# A two-helix minibinder on a MerR family regulator

The starting design was a 64-residue minibinder whose two helices lay against a helical surface of its target, a MerR family transcriptional regulator from Sporosarcina. Every structure and every effect on binding described here came from computation, with none measured experimentally.

Target sequence: MGKDKLRIGELADIAGVSKRTIDYYTNLNLLKPSRSDTGYRLFELSDVEQLDKISHLKGKGFSLEEINEKLAFPDTSEQVLEKALLVKSNLQELLVLLKRAERENSSIKESITHDTLPVIQALLQLLV

Starting binder sequence: SVLEAFLRVLQRTLVKVKQIIPFYQKMAREDPGKGPFANDKIAKGKKAKREVQKGIAEAKRLLA

Co-folded model of the target and the binder:
Amino acid sequence: MGKDKLRIGELADIAGVSKRTIDYYTNLNLLKPSRSDTGYRLFELSDVEQLDKISHLKGKGFSLEEINEKLAFPDTSEQVLEKALLVKSNLQELLVLLKRAERENSSIKESITHDTLPVIQALLQLLV
Amino acid sequence: SVLEAFLRVLQRTLVKVKQIIPFYQKMAREDPGKGPFANDKIAKGKKAKREVQKGIAEAKRLLA
């Protein structure tokens, strides 16, 4: 449960955005992090998908209010994008865990890698 | 453990992939111009579902 949470720096790295961008969207209530026991903001991997949606819509020139509306009532093109971003988020989760498995030098690392690669391949094919 | 974390991620992935298939099935029925695109996504979604289900079964076997 706690290992699925991200600090702002980890979210920034995964999503490919600055910490300042994450702060900006948090202040606008487009991201809603929780707090750790010591007060640090904790984000979820699903926030990567949310950031990607916001960045896409902002790049098209939509206002905050328009972005909130489009997130609530997406058209068909936005729904296709949403499904693609779900797949991307799944891939990112799997890659984080493969990195953790490699660092642990676990005897089960080879088995996990073998079973995970077909999943990653299938998700990549679904993206394109 | 890392194995338990993998099982949970795969289970969440299965939920998300299961949402994708009916979305594209509806698109294939209701939007003739997008039929080939939707059918491709349905096939790839079903393949992803099968691979995720295999991964879940194996993770559970290793945890037993």

The binder's first helix ran from Val2 and Phe6, near target Ile112, past Thr13 and Lys16 at target Asn90, to Phe23 at target Val80. Along the way, binder Arg12 formed a salt bridge with target Glu93. The second helix followed the target from Asp115 to its C-terminal end, where binder Lys41 hydrogen-bonded to the backbone. This design served as the first running best.

## 1. Position 16

With leucine in place of Lys16, in the first helix, predicted affinity was higher. The lysine had touched target Leu86 and hydrogen-bonded to Asn90. Leucine lay against target Leu86 and Val87, a nonpolar patch that probably suited it better, while binder Arg12 and Thr13 took over hydrogen bonding to target Asn90. The change was carried forward.

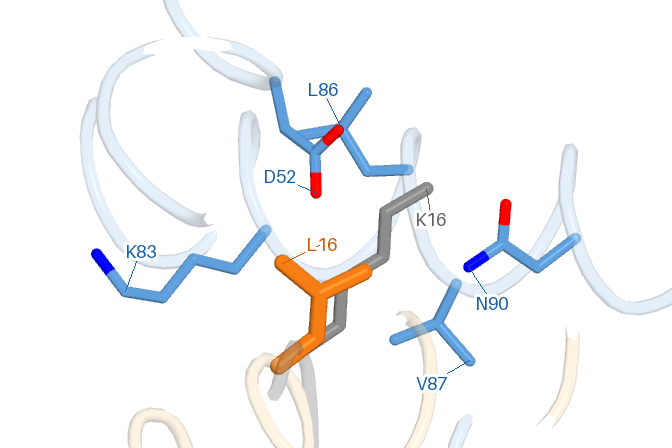
Leucine (orange) in place of binder Lys16 (gray), with target residues including Leu86, Val87 and Asn90 in blue. Throughout, dashed lines are the polar contacts of just the one model drawn; the text counts only contacts that most of the models share.

## 2. Positions 9 and 20

Leucine in place of Val9 and glycine in place of Ile20 greatly reduced predicted binding. The valine had rested on target Asn90, Glu93 and Leu94, and the isoleucine on Lys83 and Leu126. The candidate could not be placed reliably and was dropped. Glycine removes packing and can destabilize a helix, but either change may have contributed.

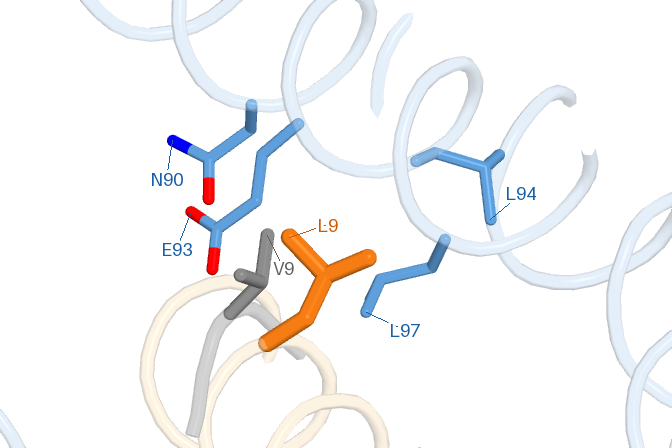
Leucine in place of binder Val9, with target Asn90, Glu93, Leu94 and Leu97.

## 3. Position 9

With tyrosine in place of Val9, the modelled interface deteriorated. The ring kept valine's contacts and reached target Leu97, but binder Arg12 lost its hydrogen bond to target Asn90 and its salt bridge with Glu93. The added bulk seemed to displace a useful polar neighbour, and valine stayed.

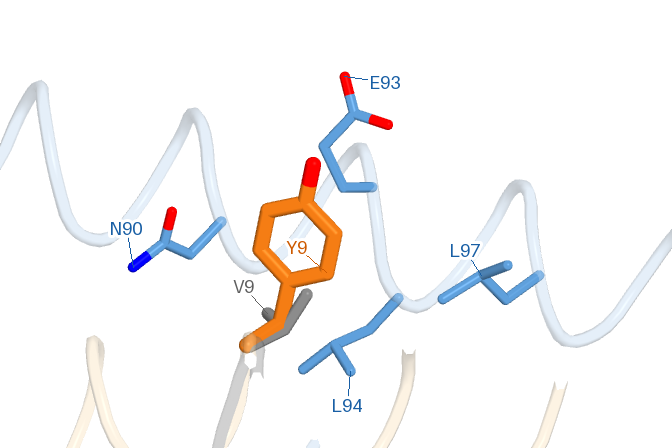
Tyrosine in place of binder Val9, with target Asn90, Glu93, Leu94 and Leu97.

## 4. Positions 9 and 23

Asparagine in place of Val9 and glutamine in place of Phe23 left predicted binding essentially unchanged. Asparagine still touched target Leu94 and hydrogen-bonded to the backbone of Asn90. Glutamine met target Gln79, whereas the ring had covered Thr76, Ser77 and Val80. New polar contacts may have offset lost packing. Neither change was kept.

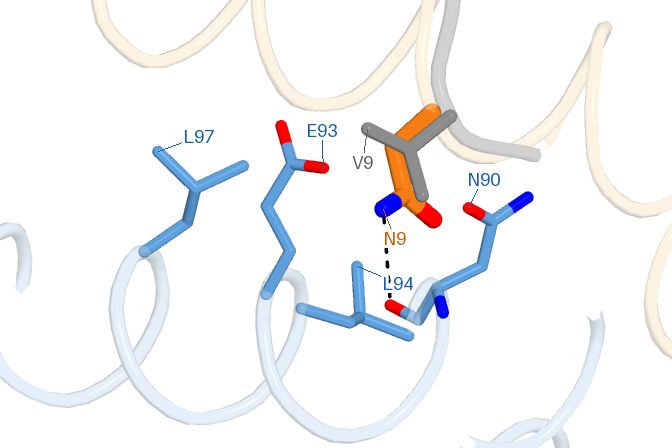
Asparagine in place of binder Val9, with target Asn90, Glu93, Leu94 and Leu97.

## 5. Positions 12 and 19

This candidate had histidine in place of Arg12 and leucine in place of Gln19, and its predicted affinity was far lower. Arginine had bonded to target Asn90 and Glu93, while glutamine lay on Lys83. No dependable arrangement emerged, so loss of the salt bridge was only a plausible cause. The running best stood.

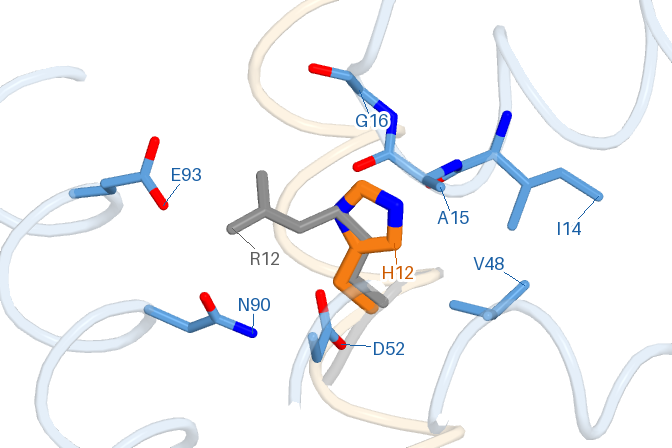
Histidine in place of binder Arg12, overlaid on the earlier pose, with target residues including Asn90 and Glu93.

## 6. Positions 5 and 51

With tyrosine in place of Ala5 and leucine in place of Glu51, the modelled interface deteriorated sharply. Alanine had touched target Leu97, and glutamate, on the second helix, had spanned Pro118, Val119 and Ala122. The new complex was too uncertain for contacts to explain the loss, and both changes were discarded.

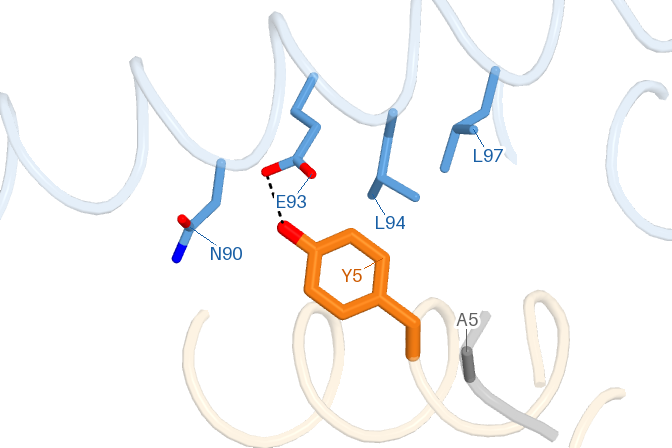
Tyrosine in place of binder Ala5, with target Asn90, Glu93, Leu94 and Leu97.

## 7. Positions 6 and 59

Isoleucine in place of Phe6, together with methionine in place of Ala59, improved predicted binding. Isoleucine retained target Leu94 and Leu97 but gave up the ring's contacts with Leu98, Ile112 and Thr116. Methionine grazed target Asp115 and Thr116, where alanine had no consistent partner. These contacts did not readily explain the gain or assign it to one change. Both entered the running best.

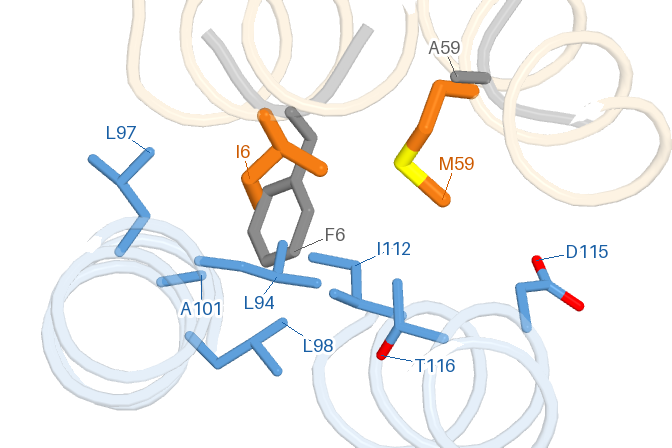
Isoleucine in place of binder Phe6 and methionine in place of Ala59, with target residues including Leu94, Leu97, Asp115 and Thr116.

## 8. Positions 16 and 59

Phenylalanine in place of Leu16 and arginine in place of Met59 gave lower predicted affinity. The ring kept target Leu86 but exchanged Val87 for Asn90. Arginine went beyond methionine's light contact, hydrogen-bonding to target Thr116 and the backbone of Ile112. Leaving target Val87 may have outweighed those bonds, although neither change was tested alone. Both were set aside.

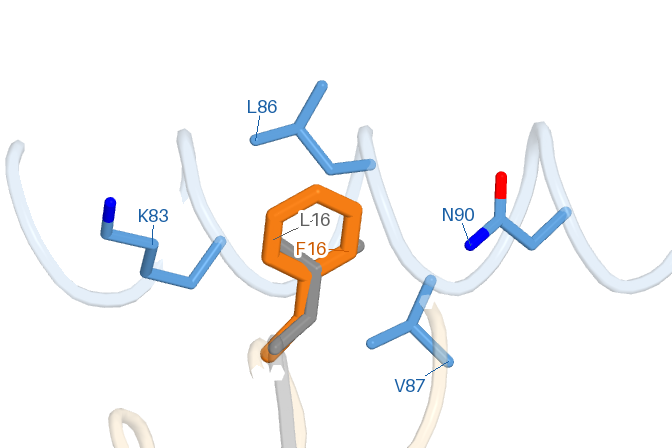
Phenylalanine in place of binder Leu16, with target Lys83, Leu86, Val87 and Asn90.

## 9. Positions 5 and 20

With methionine in place of Ala5 and histidine in place of Ile20, predicted binding was reduced. Methionine touched target Leu97, as alanine had. Isoleucine had packed against target Lys83 and Leu126, whereas histidine only skimmed Lys83, Ala84 and Val87. Looser packing there was a possible cause, and the pair was not retained.

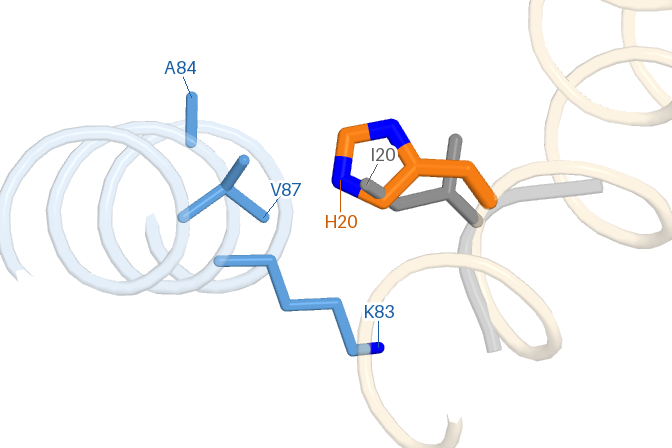
Histidine in place of binder Ile20, with target Lys83, Ala84 and Val87.

## 10. Position 2

Isoleucine in place of Val2 left predicted affinity about level. At the tip of the first helix, it kept target Arg100 and Ala101 and also reached Leu97. Extra contact at this edge apparently mattered little, and valine remained.

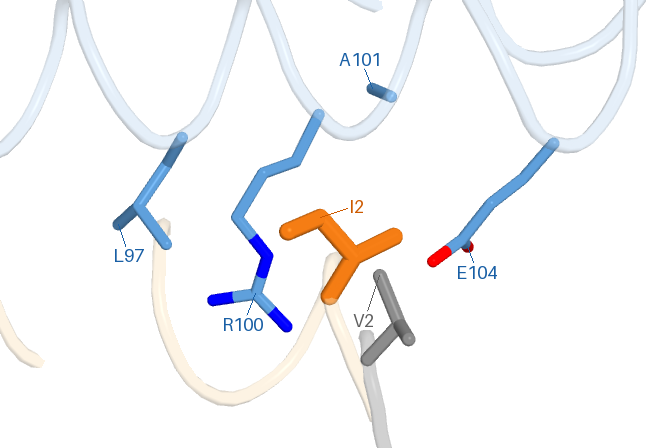
Isoleucine in place of binder Val2, with target Leu97, Arg100, Ala101 and Glu104.

## 11. Position 10

When alanine stood in place of Leu10, the modelled interface deteriorated. Leucine had only brushed target Leu94 and Val119, and alanine made no lasting contact. Leucine, which was retained, may have filled space between the helices or supported the binder's fold more than its light contacts suggested.

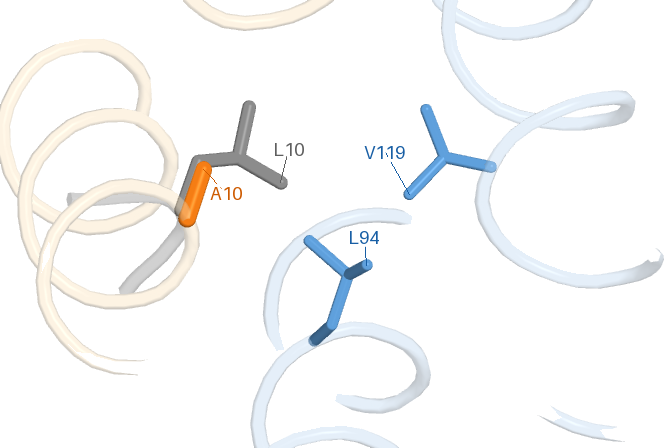
Alanine in place of binder Leu10, with target Leu94 and Val119.

## 12. Position 61

With lysine in place of Arg61, predicted binding was practically unchanged. Arginine, near the end of the second helix, had scarcely reached target Ser111, and lysine found no regular partner. The change preserved the charge at a seemingly peripheral site and was not adopted.

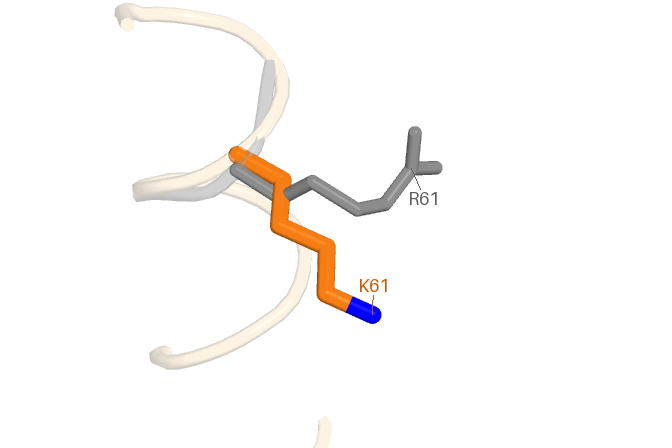
Lysine in place of binder Arg61, with no target residue near enough to be drawn.

## 13. Positions 9 and 48

Isoleucine in place of Val9 and valine in place of Ala48 lowered predicted affinity. Isoleucine extended beyond target Asn90 and Glu93 to Leu94 and Leu97, and the new valine beyond Ala122 to Leu123 and Leu126. Binder Glu51, however, lost target Ala122. One or both larger side chains may have crowded a close fit, and the running best stayed as it was.

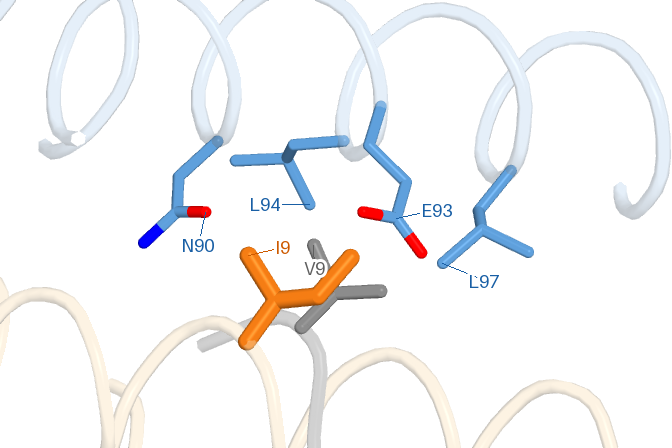
Isoleucine in place of binder Val9, with target Asn90, Glu93, Leu94 and Leu97.

## 14. Position 44

With asparagine in place of Lys44, the modelled interface held steady. Both side chains lay against target Gln125 and Leu126, and asparagine added a hydrogen bond to Gln125. Such bonds compete with water, which may explain the lack of gain. Lysine stayed.

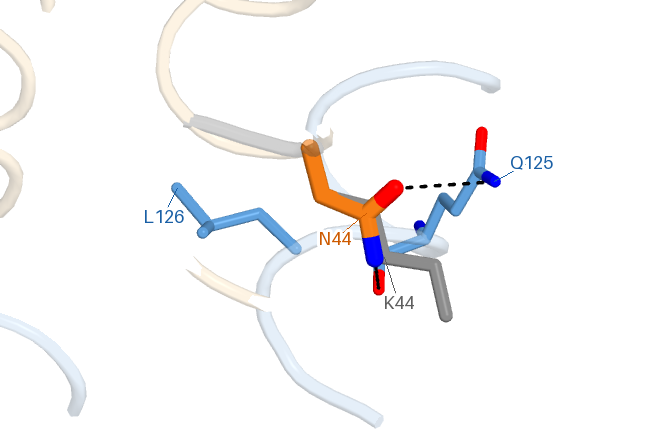
Asparagine in place of binder Lys44, with target Gln125 and Leu126.

## 15. Positions 13 and 41

Methionine in place of Thr13 and glutamate in place of Lys41 reduced predicted binding severely. Methionine kept target Leu123 and added Leu91 and Leu94, but lost threonine's hydrogen bond to Asn90. Lysine had bonded to the backbone of target Leu126 and Val128; glutamate, unable to donate such bonds, merely grazed Leu126. Either polar loss could have mattered, and the candidate was dropped.

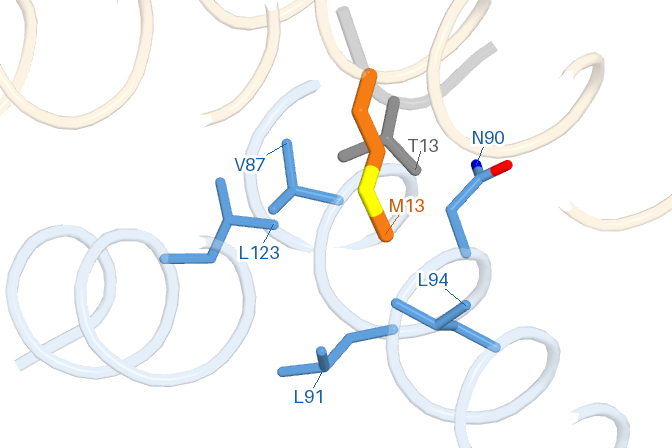
Methionine in place of binder Thr13, with target Val87, Asn90, Leu91, Leu94 and Leu123.

## 16. Positions 23 and 58

With leucine in place of Phe23 and glycine in place of Glu58, the modelled interface improved. Leucine kept target Gln79 and Val80 while releasing Thr76 and Lys83, and nearby binder Ile20 and Met27 gained target Ala84 and Ser77, respectively. Glycine removed a negative charge beside target Asp115. Reduced repulsion, closer seating of the first helix, or both may have helped. The two changes were carried forward.

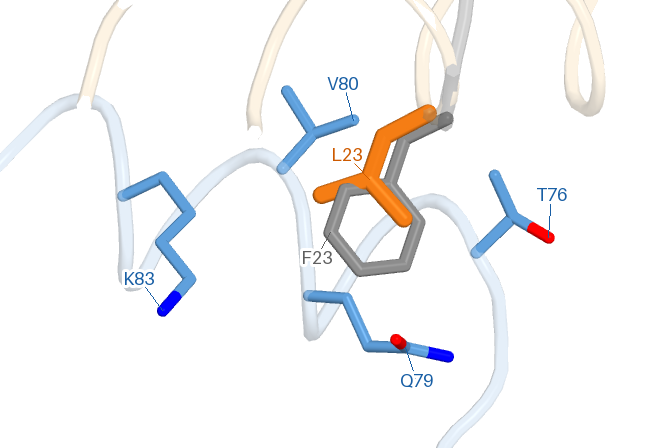
Leucine in place of binder Phe23, with target Thr76, Gln79, Val80 and Lys83.

## 17. Positions 9 and 59

Asparagine in place of both Val9 and Met59 gave much the same predicted affinity. Binder Asn9 kept valine's contact with target Leu94 and hydrogen-bonded to Glu93 and the backbone of Asn90. Binder Asn59 only skimmed target Asp115 and Thr116, whereas methionine had rested on Asp115. The new bonds may simply have repaid the cost of shedding water. Neither change was kept.

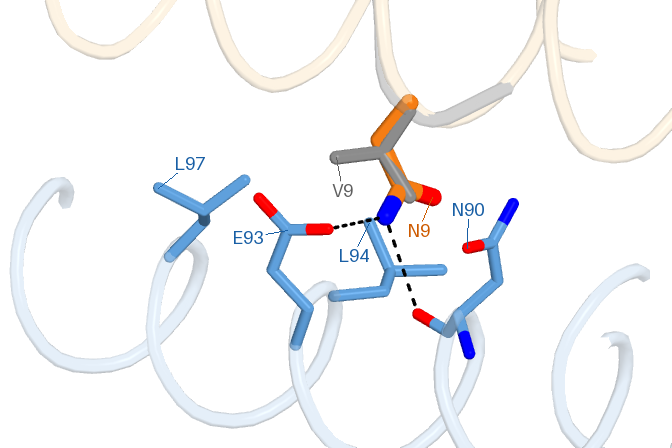
Asparagine in place of binder Val9, with target Asn90, Glu93, Leu94 and Leu97.

## 18. Positions 5 and 16

With tyrosine in place of Ala5 and isoleucine in place of Leu16, predicted binding was about unchanged. Tyrosine added target Arg100 to alanine's contact with Leu97, while isoleucine kept Leu86 and Val87 and added Lys83. Tolerance of tyrosine here cast suspicion on the change at binder Glu51 in candidate 6, although the backgrounds differed. The running best stood.

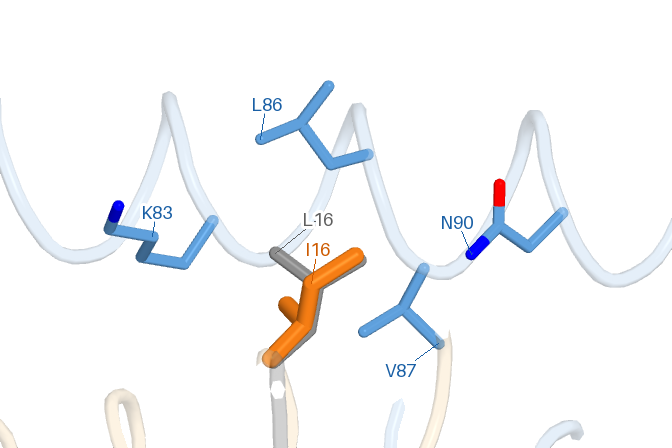
Isoleucine in place of binder Leu16, with target Lys83, Leu86, Val87 and Asn90.

## 19. Position 45

Leucine in place of Gly45 made no appreciable difference to predicted affinity. It packed against target Leu126, which glycine had hardly reached. Gains and losses along the first helix may have cancelled: binder Arg12 gained a hydrogen bond to target Asn90, while binder Glu30 lost one to target Thr76. Glycine remained.

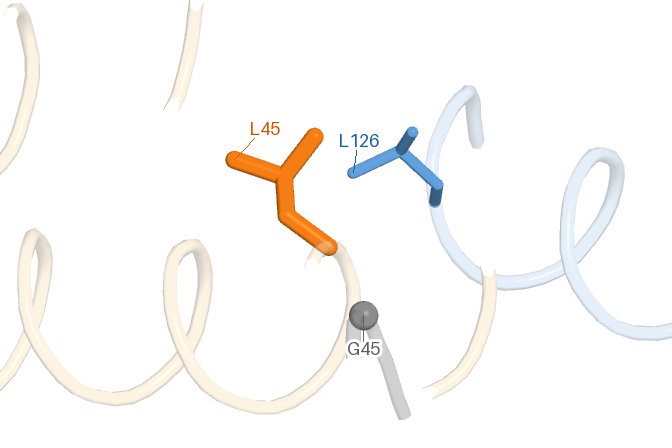
Leucine in place of binder Gly45, with target Leu126.

## What the target asked of a binder

Candidate 16 was the best overall, with a confidently modelled interface and far higher predicted affinity than the start. It differed from the start in carrying Ile6, Leu16, Leu23, Gly58 and Met59.

Final binder sequence: SVLEAILRVLQRTLVLVKQIIPLYQKMAREDPGKGPFANDKIAKGKKAKREVQKGIAGMKRLLA

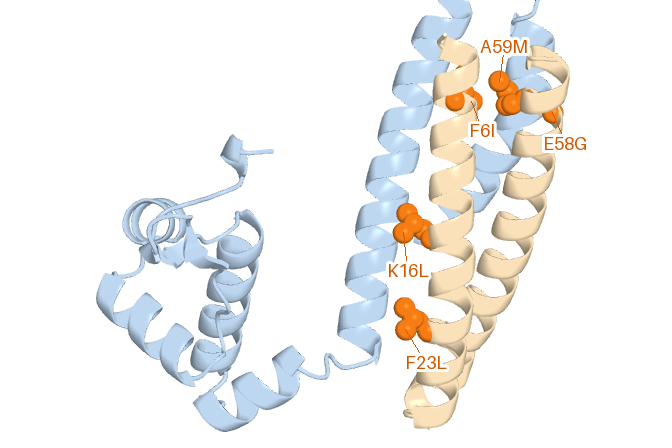
The final complex, with the target pale blue, the binder pale orange and side chains that differ from the start as orange spheres.

The predictions favored a stripe of medium-sized aliphatic side chains on the binder's first helix: Ile6 on target Leu94 and Leu97, Leu10 on target Val119, Leu16 on target Leu86 and Val87, Ile20 on target Lys83 and Ala84, and Leu23 on target Gln79 and Val80. Of these, only Leu10 and Leu16 were supported by single changes. Binder position 9 suited compact valine or asparagine.

The favored designs also kept binder Arg12 paired with target Glu93, Thr13 bonded to target Asn90, and Lys41 donating hydrogen bonds to the target's C-terminal backbone. Binder Ala48 and Glu51 lay against target Ala122. Evidence for these positions came mainly from paired changes.

The predictions argued against bulk at binder position 9 and a shortened side chain at 10. Less directly, they disfavored glycine or histidine at 20, loss of the polar anchors, and an acidic residue beside target Asp115. Added contacts alone often brought no gain; the models preferred side chains that fitted the nonpolar patches while leaving neighbouring polar bonds intact.